A leucine near the end of a target helix lay against the CDR2 loop of the starting nanobody, in a site bordered by charged side chains. The target was a bacterial HTH-like domain-containing protein. All structures and effects on binding were computed, not measured.

Target sequence: MTENELGKILREMYDNAPAGDKVANVHLFGVKYASILLENDINLKEIINASGLKPSYVTEISNGIKLSKYVILKC

Starting nanobody: QLQLVESGGGLVQAGGSMRLSCAASRNDGIEMFGWHRQAPGKQRELVAKILDDITYYADSVKGRFTISRDNTKNTVYLQMNSLKVEDTAVYYCAATDSNNYDRYWGQGTQVTVSS

Structure prediction before any mutation:
Amino acid sequence: MTENELGKILREMYDNAPAGDKVANVHLFGVKYASILLENDINLKEIINASGLKPSYVTEISNGIKLSKYVILKC
Amino acid sequence: QLQLVESGGGLVQAGGSMRLSCAASRNDGIEMFGWHRQAPGKQRELVAKILDDITYYADSVKGRFTISRDNTKNTVYLQMNSLKVEDTAVYYCAATDSNNYDRYWGQGTQVTVSS
């Protein structure tokens, strides 16, 4: 998967999230795609750029990756 | 702004071991380190990556290579054991800055494994 493809997925998850869950869905993206993000030469900053989200949300992706060692997604 | 310096490469016999080091110019502000390699005539490939205590290895090196980070020195290591001729490559250190999430690369160090 490319940064552009991942950025589109992130944007969809963000846009589809209820207003109170926007940042939570950035975290969920990091959890859900942690293996892909870690196992490949992927640049998180390029993902954010492709998503059109604020650059500061890159930290939330990284936090989601870190959470992946503690949690399992229900969906 | 972030400079990475690799060291420890050279010539080694197959079956041998070698330890690569990558020192960052700052003691803090590094989110993630990685090692990549590029063999002659091939594309650069990810070898190992470390984020906090989370590590990942390419299948071709799993069980033989170990990535580790010394948080006190902002230095990452790649311990390479049971080396094979096909491990011959230029090895590059990569780091992700925790402030701006830019990725920085070292100049590379040659590893040559002879039979």

Residues are numbered sequentially along each chain, not by an antibody scheme. Every edit was in the binder, and each variant was compared with the best design so far, called the reference.

## Variant 1

Tyrosine 56 to valine in CDR2 was paired with tyrosine 101 to phenylalanine in CDR3. Tyr56 had rested on target Leu38 and Glu39, and Tyr101 on target Val58, Thr59 and Ser62. The variant came out ahead in the prediction and became the reference. Both positions kept their partners, and Phe101 also reached target Leu44. Losing the hydroxyl may have suited this partly nonpolar patch, though neither edit was tested alone.

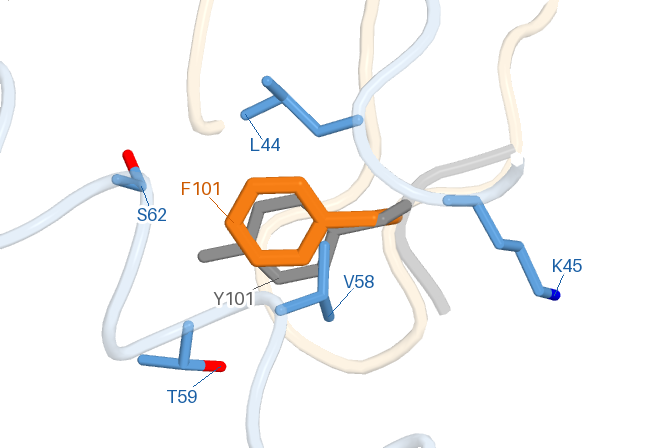
Tyrosine 101 (gray, old) to phenylalanine (orange, new), with target Leu44, Val58, Thr59 and Ser62 in blue. These views use one predicted model apiece and draw its polar contacts as dashes; only those that persist from model to model count as bonds in the text.

## Variant 2

The edits were glutamate 31 to aspartate in CDR1 and valine 56 to threonine. Glu31 had hydrogen-bonded to target Ser62 and formed a salt bridge with Lys66; Val56 had touched target Leu38 and Glu39. This was expected to be a weaker binder and was dropped. Those contacts survived, and Thr56 gained a hydrogen bond to the target Leu38 backbone while binder Lys49 lost its own, possibly a poor exchange.

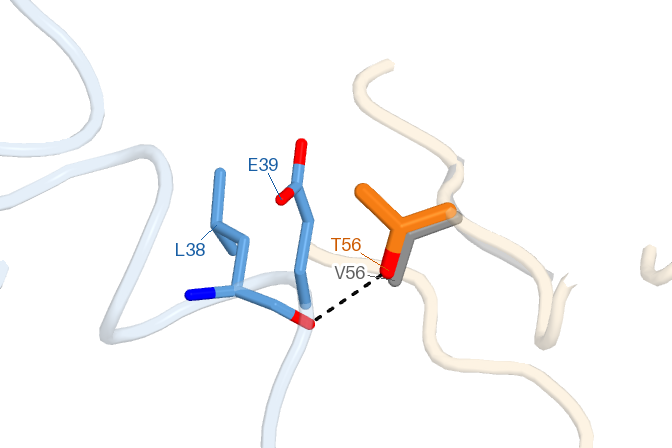
Valine 56 to threonine, beside target Leu38 and Glu39.

## Variant 3

Glutamate 31 to leucine replaced the partner of target Ser62 and Lys66, while isoleucine 54 to leucine altered a CDR2 contact with target Leu38 and Lys69. By the model, the variant was far less likely to bind, and the reference stayed. It could not be placed reliably on the target. Leucine's inability to make the polar bonds of Glu31 was one plausible cause.

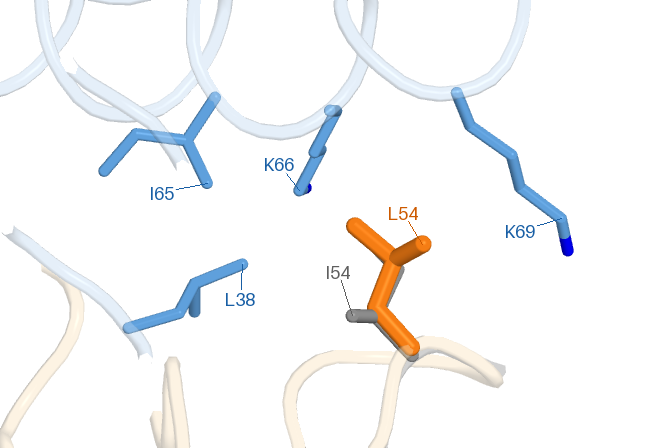
Isoleucine 54 to leucine, with target Leu38, Ile65, Lys66 and Lys69.

## Variant 4

Lysine 49 to tryptophan in CDR2 came with asparagine 100 to glutamine in CDR3. Lys49 had hydrogen-bonded to the backbone of target Leu37, Leu38 and Asn40, and the Asn100 backbone to target Lys45. The pair was predicted to be strongly deleterious and was discarded. No dependable binding arrangement emerged. A lysine can donate hydrogen bonds to the exposed carbonyls at a helix end, a role that a bulky indole probably could not fill.

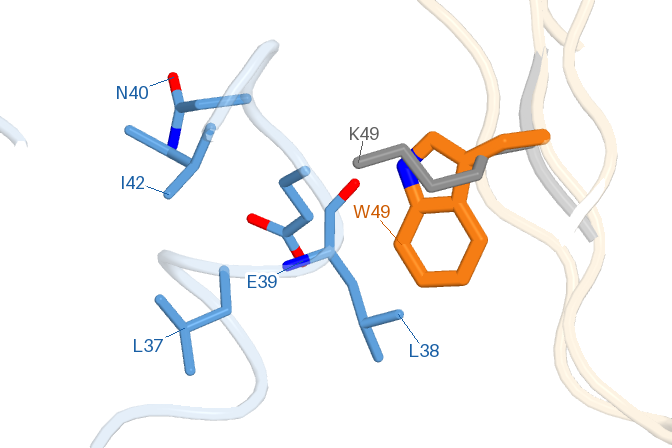
Lysine 49 to tryptophan, laid onto the earlier design's pose, with target Leu37, Leu38 and Asn40.

## Variant 5

Glycine 29 to arginine in CDR1 and asparagine 99 to glutamate in CDR3 changed residues that had no persistent contact with the target. The model rated this variant more likely to bind, so both edits were carried forward. Neither new residue engaged the target steadily, leaving the gain unexplained by contacts.

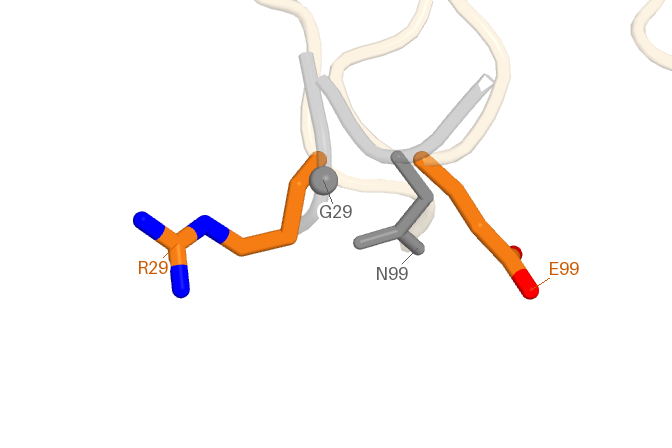
Asparagine 99 to glutamate and glycine 29 to arginine, with no target residue near enough to draw.

## Variant 6

Glutamate 31 to methionine was combined with lysine 49 to tryptophan. Glu31 had engaged target Ser62 and Lys66, and Lys49 the target backbone around Leu38. The variant fell far behind in the prediction and was set aside. Its position on the target was uncertain, but removing charged hydrogen-bonding groups from separate parts of the interface may have left it poorly anchored.

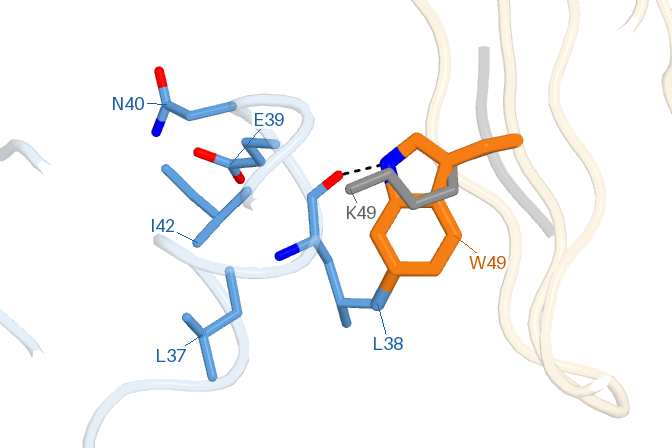
Lysine 49 to tryptophan, near target Leu37, Leu38, Asn40 and Ile42.

## Variant 7

Valine 56 to tyrosine restored the starting residue, alongside asparagine 100 to threonine. Val56 had lain against target Leu38 and Glu39, and the Asn100 backbone had bonded to target Lys45. A much weaker binder was expected, and the reference stood. Those contacts persisted, and Tyr56 added a hydrogen bond to the target Glu39 backbone. Elsewhere, binder Ile54 gained contact with target Leu38, while binder Leu51 lost it and binder His36 left target Asp41. The larger ring may have shifted the fit.

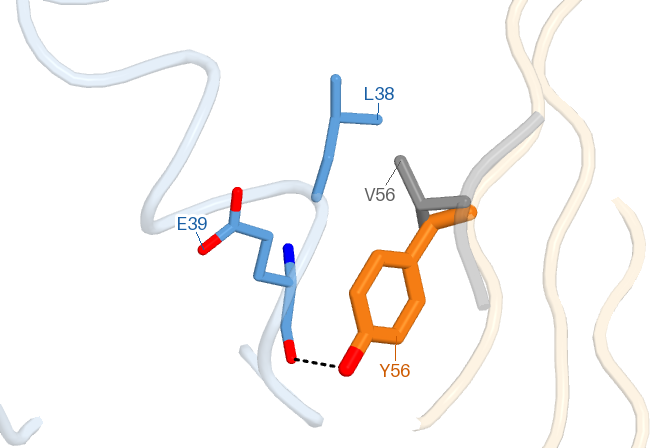
Valine 56 to tyrosine, beside target Leu38 and Glu39.

## Variant 8

Asparagine 100 to threonine was now paired with phenylalanine 101 to alanine. The Asn100 backbone had bonded to target Lys45, and Phe101 had covered target Leu44, Val58, Thr59 and Ser62. Predicted to be beneficial, both edits entered the reference.

Thr100 kept the backbone bond, and Ala101 sat against target Lys45 and Val58. Binder Glu31 gave up its salt bridge to target Lys66 but settled against Thr59 and Ser62, adding a hydrogen bond to Thr59. Binder Leu51 lost contact with target Leu38. Removing the ring may have made room for Glu31 beside the target's hydroxyl groups.

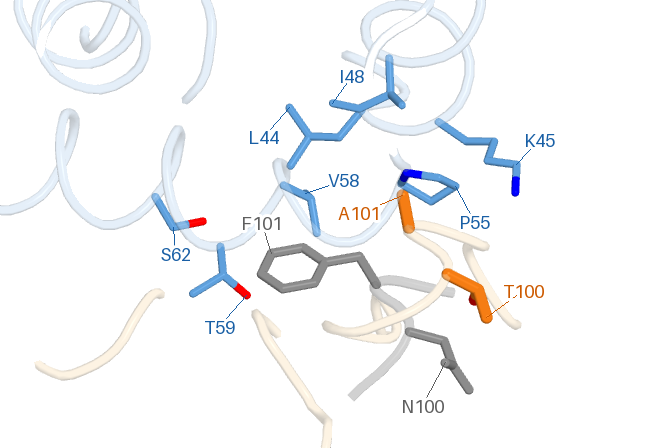
Phenylalanine 101 to alanine and asparagine 100 to threonine, with target Leu44, Lys45, Val58, Thr59 and Ser62.

## Variant 9

CDR3 received aspartate 97 to tyrosine and glutamate 99 to histidine. Asp97 had only grazed target Val58, while Glu99 by now shared a backbone-to-backbone hydrogen bond with target Ser56. The variant came out behind in the prediction and was not kept. Tyr97 still only brushed target Val58, His99 made just slight contact with target Pro55 and Ser56, and binder Ser98 lost its backbone bond to target Thr59. The loop probably sat less snugly.

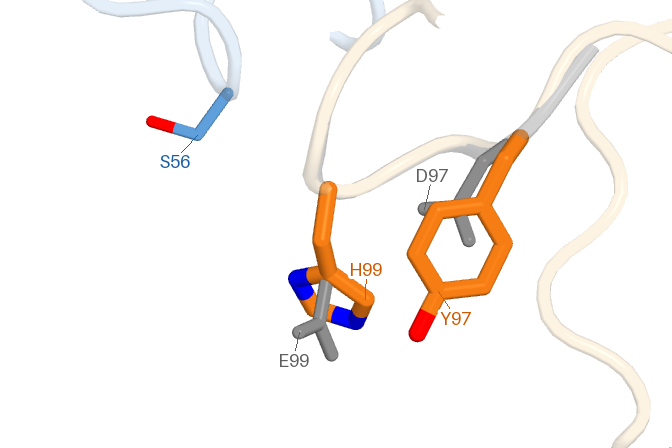
Glutamate 99 to histidine and aspartate 97 to tyrosine, with target Ser56.

## Variant 10

Threonine 100 to valine accompanied arginine 103 to tyrosine in CDR3. The Thr100 backbone had bonded to target Lys45, and Arg103 had formed a salt bridge with target Asp41. Binding became far less likely, by the model, and the edits were dropped. No trustworthy complex was obtained. Valine could in principle keep a backbone bond, whereas tyrosine could not supply the positive charge, making position 103 the likelier cause.

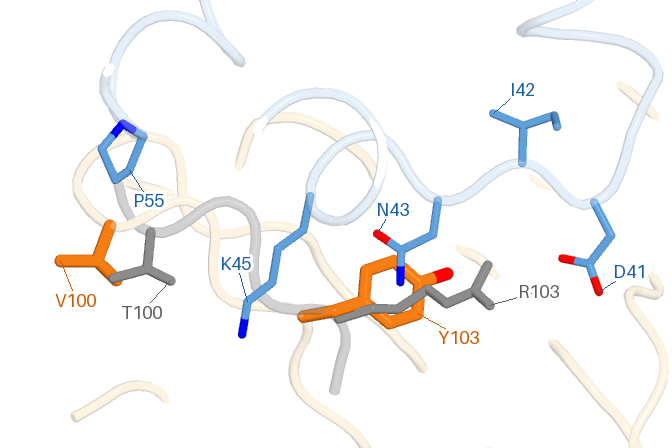
Arginine 103 to tyrosine and threonine 100 to valine, with target Asp41, Asn43 and Lys45.

## Variant 11

In CDR2, the edits were lysine 49 to leucine and isoleucine 54 to glutamate. Lys49 had bonded to the backbone of target Leu37, Leu38 and Asn40; Ile54 had touched target Leu38, Lys66 and Lys69. The prediction was strongly deleterious, leaving the reference unchanged. Leu49 retained only packing against target Leu38, and binder Leu46 lost target Asn40. Glu54 formed a salt bridge with target Lys69, apparently too little to repay the lost hydrogen bonds and nonpolar contact.

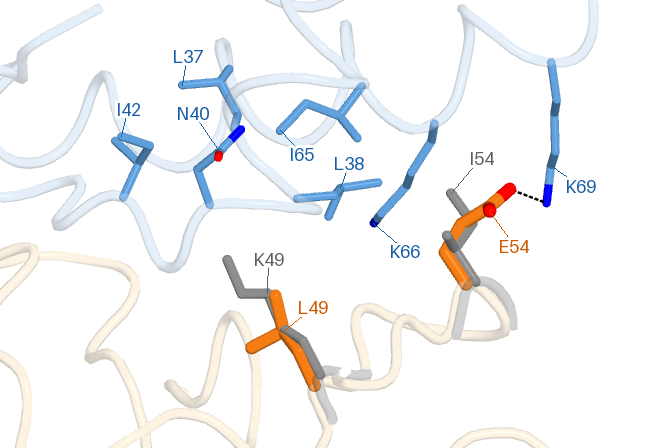
Isoleucine 54 to glutamate and lysine 49 to leucine, with target Leu37, Leu38, Asn40, Lys66 and Lys69.

## Variant 12

Isoleucine 54 to valine shortened a side chain touching target Leu38, Lys66 and Lys69, while aspartate 102 to serine replaced the CDR3 salt-bridge partner of target Lys45. The result was expected to be a weaker binder and was not retained. Val54 no longer reached target Lys66, and Ser102 scarcely met target Lys45. Either the reduced packing or the missing charge pair could have been responsible.

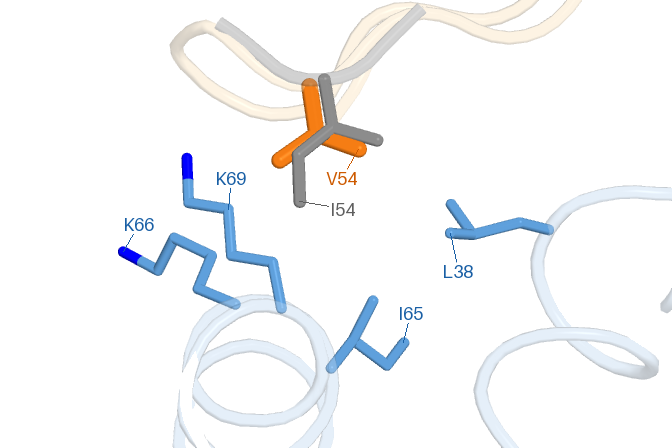
Isoleucine 54 to valine, among target Leu38, Ile65, Lys66 and Lys69.

## Variant 13

Glutamate 31 to serine was joined by aspartate 52 to tryptophan in CDR2. Glu31 had hydrogen-bonded to target Thr59 and Ser62, and Asp52 had formed a salt bridge with target Lys66. The prediction put this variant far behind, and it was discarded. Ser31 hardly reached target Ser62, while Trp52 lay against Ser62 and Lys66. Binder Leu51 traded target Ser62 for Leu38, and binder Ile54 lost target Lys66. Added bulk seemingly could not replace the polar bonds.

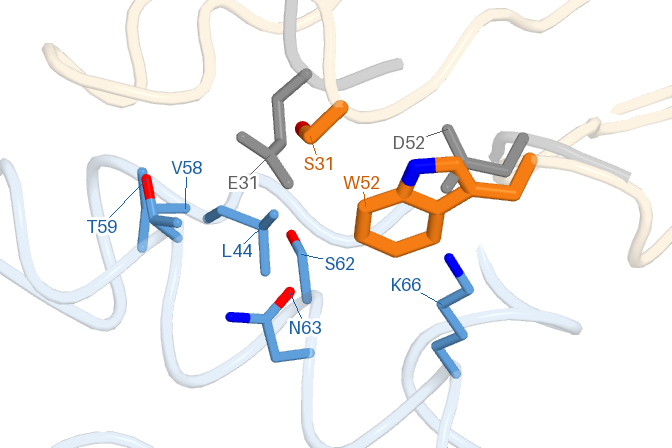
Glutamate 31 to serine and aspartate 52 to tryptophan, with target Thr59, Ser62 and Lys66.

## Variant 14

Leucine 51 to isoleucine in CDR2 came with serine 98 to arginine in CDR3. Leu51 had nestled against target Ser62, Ile65 and Lys66, and the Ser98 backbone had bonded to target Thr59. The model found this variant less likely to bind, so the reference remained. Ile51 touched only target Ile65, and Arg98 met target Thr59 without the hydrogen bond. Branching nearer the backbone at position 51 may have fitted the helix less well.

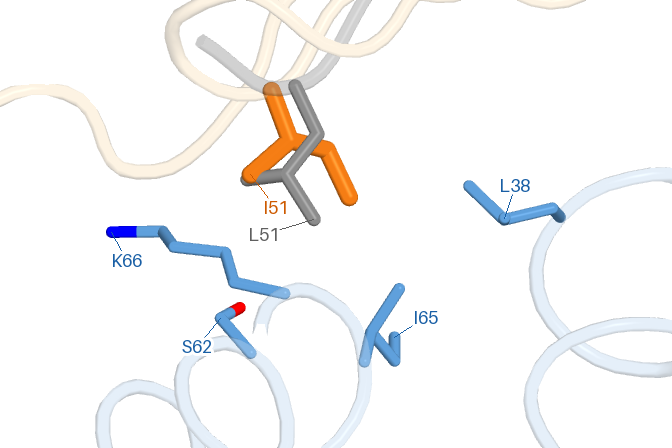
Leucine 51 to isoleucine, with target Leu38, Ser62, Ile65 and Lys66.

## Variant 15

Arginine 29 to proline and phenylalanine 33 to tryptophan altered CDR1 residues with no lasting target contact. The pair was predicted to be about neutral and was not adopted. Neither new residue made steady contact, which may explain the tolerance, although binder Ser98 lost its backbone bond to target Thr59. That bond alone was therefore probably not decisive.

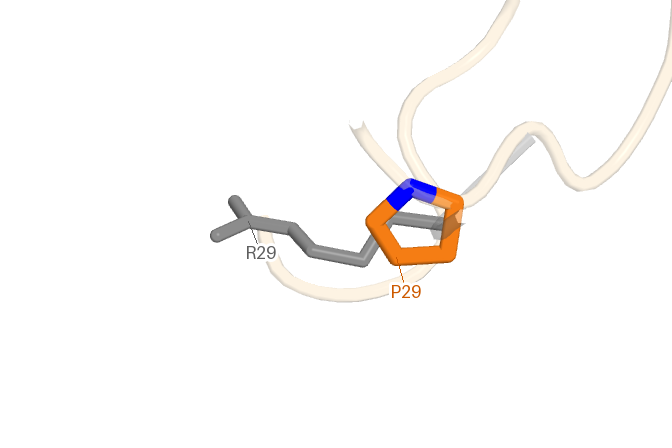
Arginine 29 to proline, with no target residue close enough to show.

## Variant 16

Glutamate 31 to leucine was combined with alanine 101 to tyrosine. Glu31 had bonded to target Thr59 and Ser62, and Ala101 had touched target Lys45 and Val58. This was expected to be a much weaker binder and was rejected. Tyr101 took over the hydrogen bonds to target Thr59 and Ser62, while Leu31 merely rested on Ser62. Among other shifts, binder Leu51 left target Ser62 and Ile65 for Leu38. The tyrosine's new contacts apparently did not offset the missing glutamate and rearranged CDR2 packing.

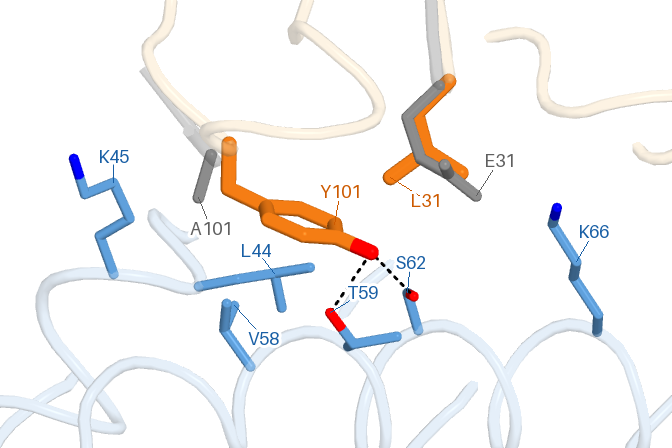
Alanine 101 to tyrosine and glutamate 31 to leucine, with the old binder laid onto the new pose beside target Lys45, Val58, Thr59 and Ser62.

## What the target favored

Variant 8 was the overall best, far ahead of the start in the prediction and with a confidently modelled interface. It carried glycine 29 to arginine, tyrosine 56 to valine, asparagine 99 to glutamate, asparagine 100 to threonine and tyrosine 101 to alanine.

Final nanobody: QLQLVESGGGLVQAGGSMRLSCAASRNDRIEMFGWHRQAPGKQRELVAKILDDITVYADSVKGRFTISRDNTKNTVYLQMNSLKVEDTAVYYCAATDSETADRYWGQGTQVTVSS

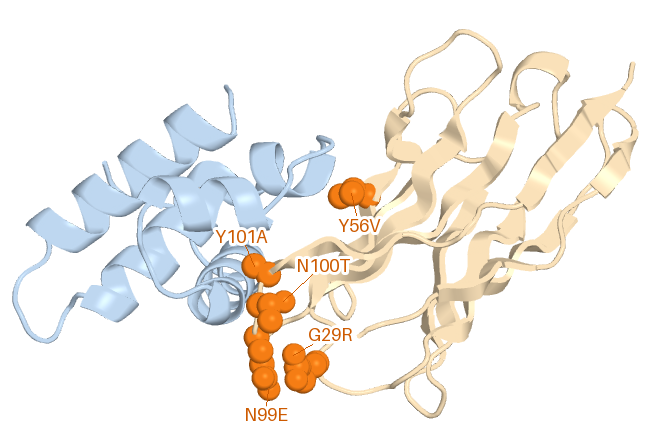
The final complex, with the target pale blue, the binder pale orange and side chains that differ from the start as orange spheres.

Because edits came in pairs, preferences at single positions remained inferences. The predictions favored a binder with lysine at 49 to bond to the target backbone around Leu38, and glutamate at 31 to reach target Thr59 and Ser62. They also favored complementary charges: binder Asp52, Asp102 and Arg103 opposite target Lys66, Lys45 and Asp41, respectively. Binder Asp53 paired with target Lys69 but was never varied.

For packing, the predictions preferred leucine at 51 and isoleucine at 54 along the target helix bearing Ile65 and Lys66, with a compact valine at 56 against target Leu38. In CDR3 they favored a small alanine at 101 beside Thr100, in a loop that hydrogen-bonded to the target through its backbone. The edits to avoid, by the model, were those that traded charged anchors for nonpolar or shorter side chains, reshaped the aliphatic residues of CDR2, or returned tyrosine to 56 or 101.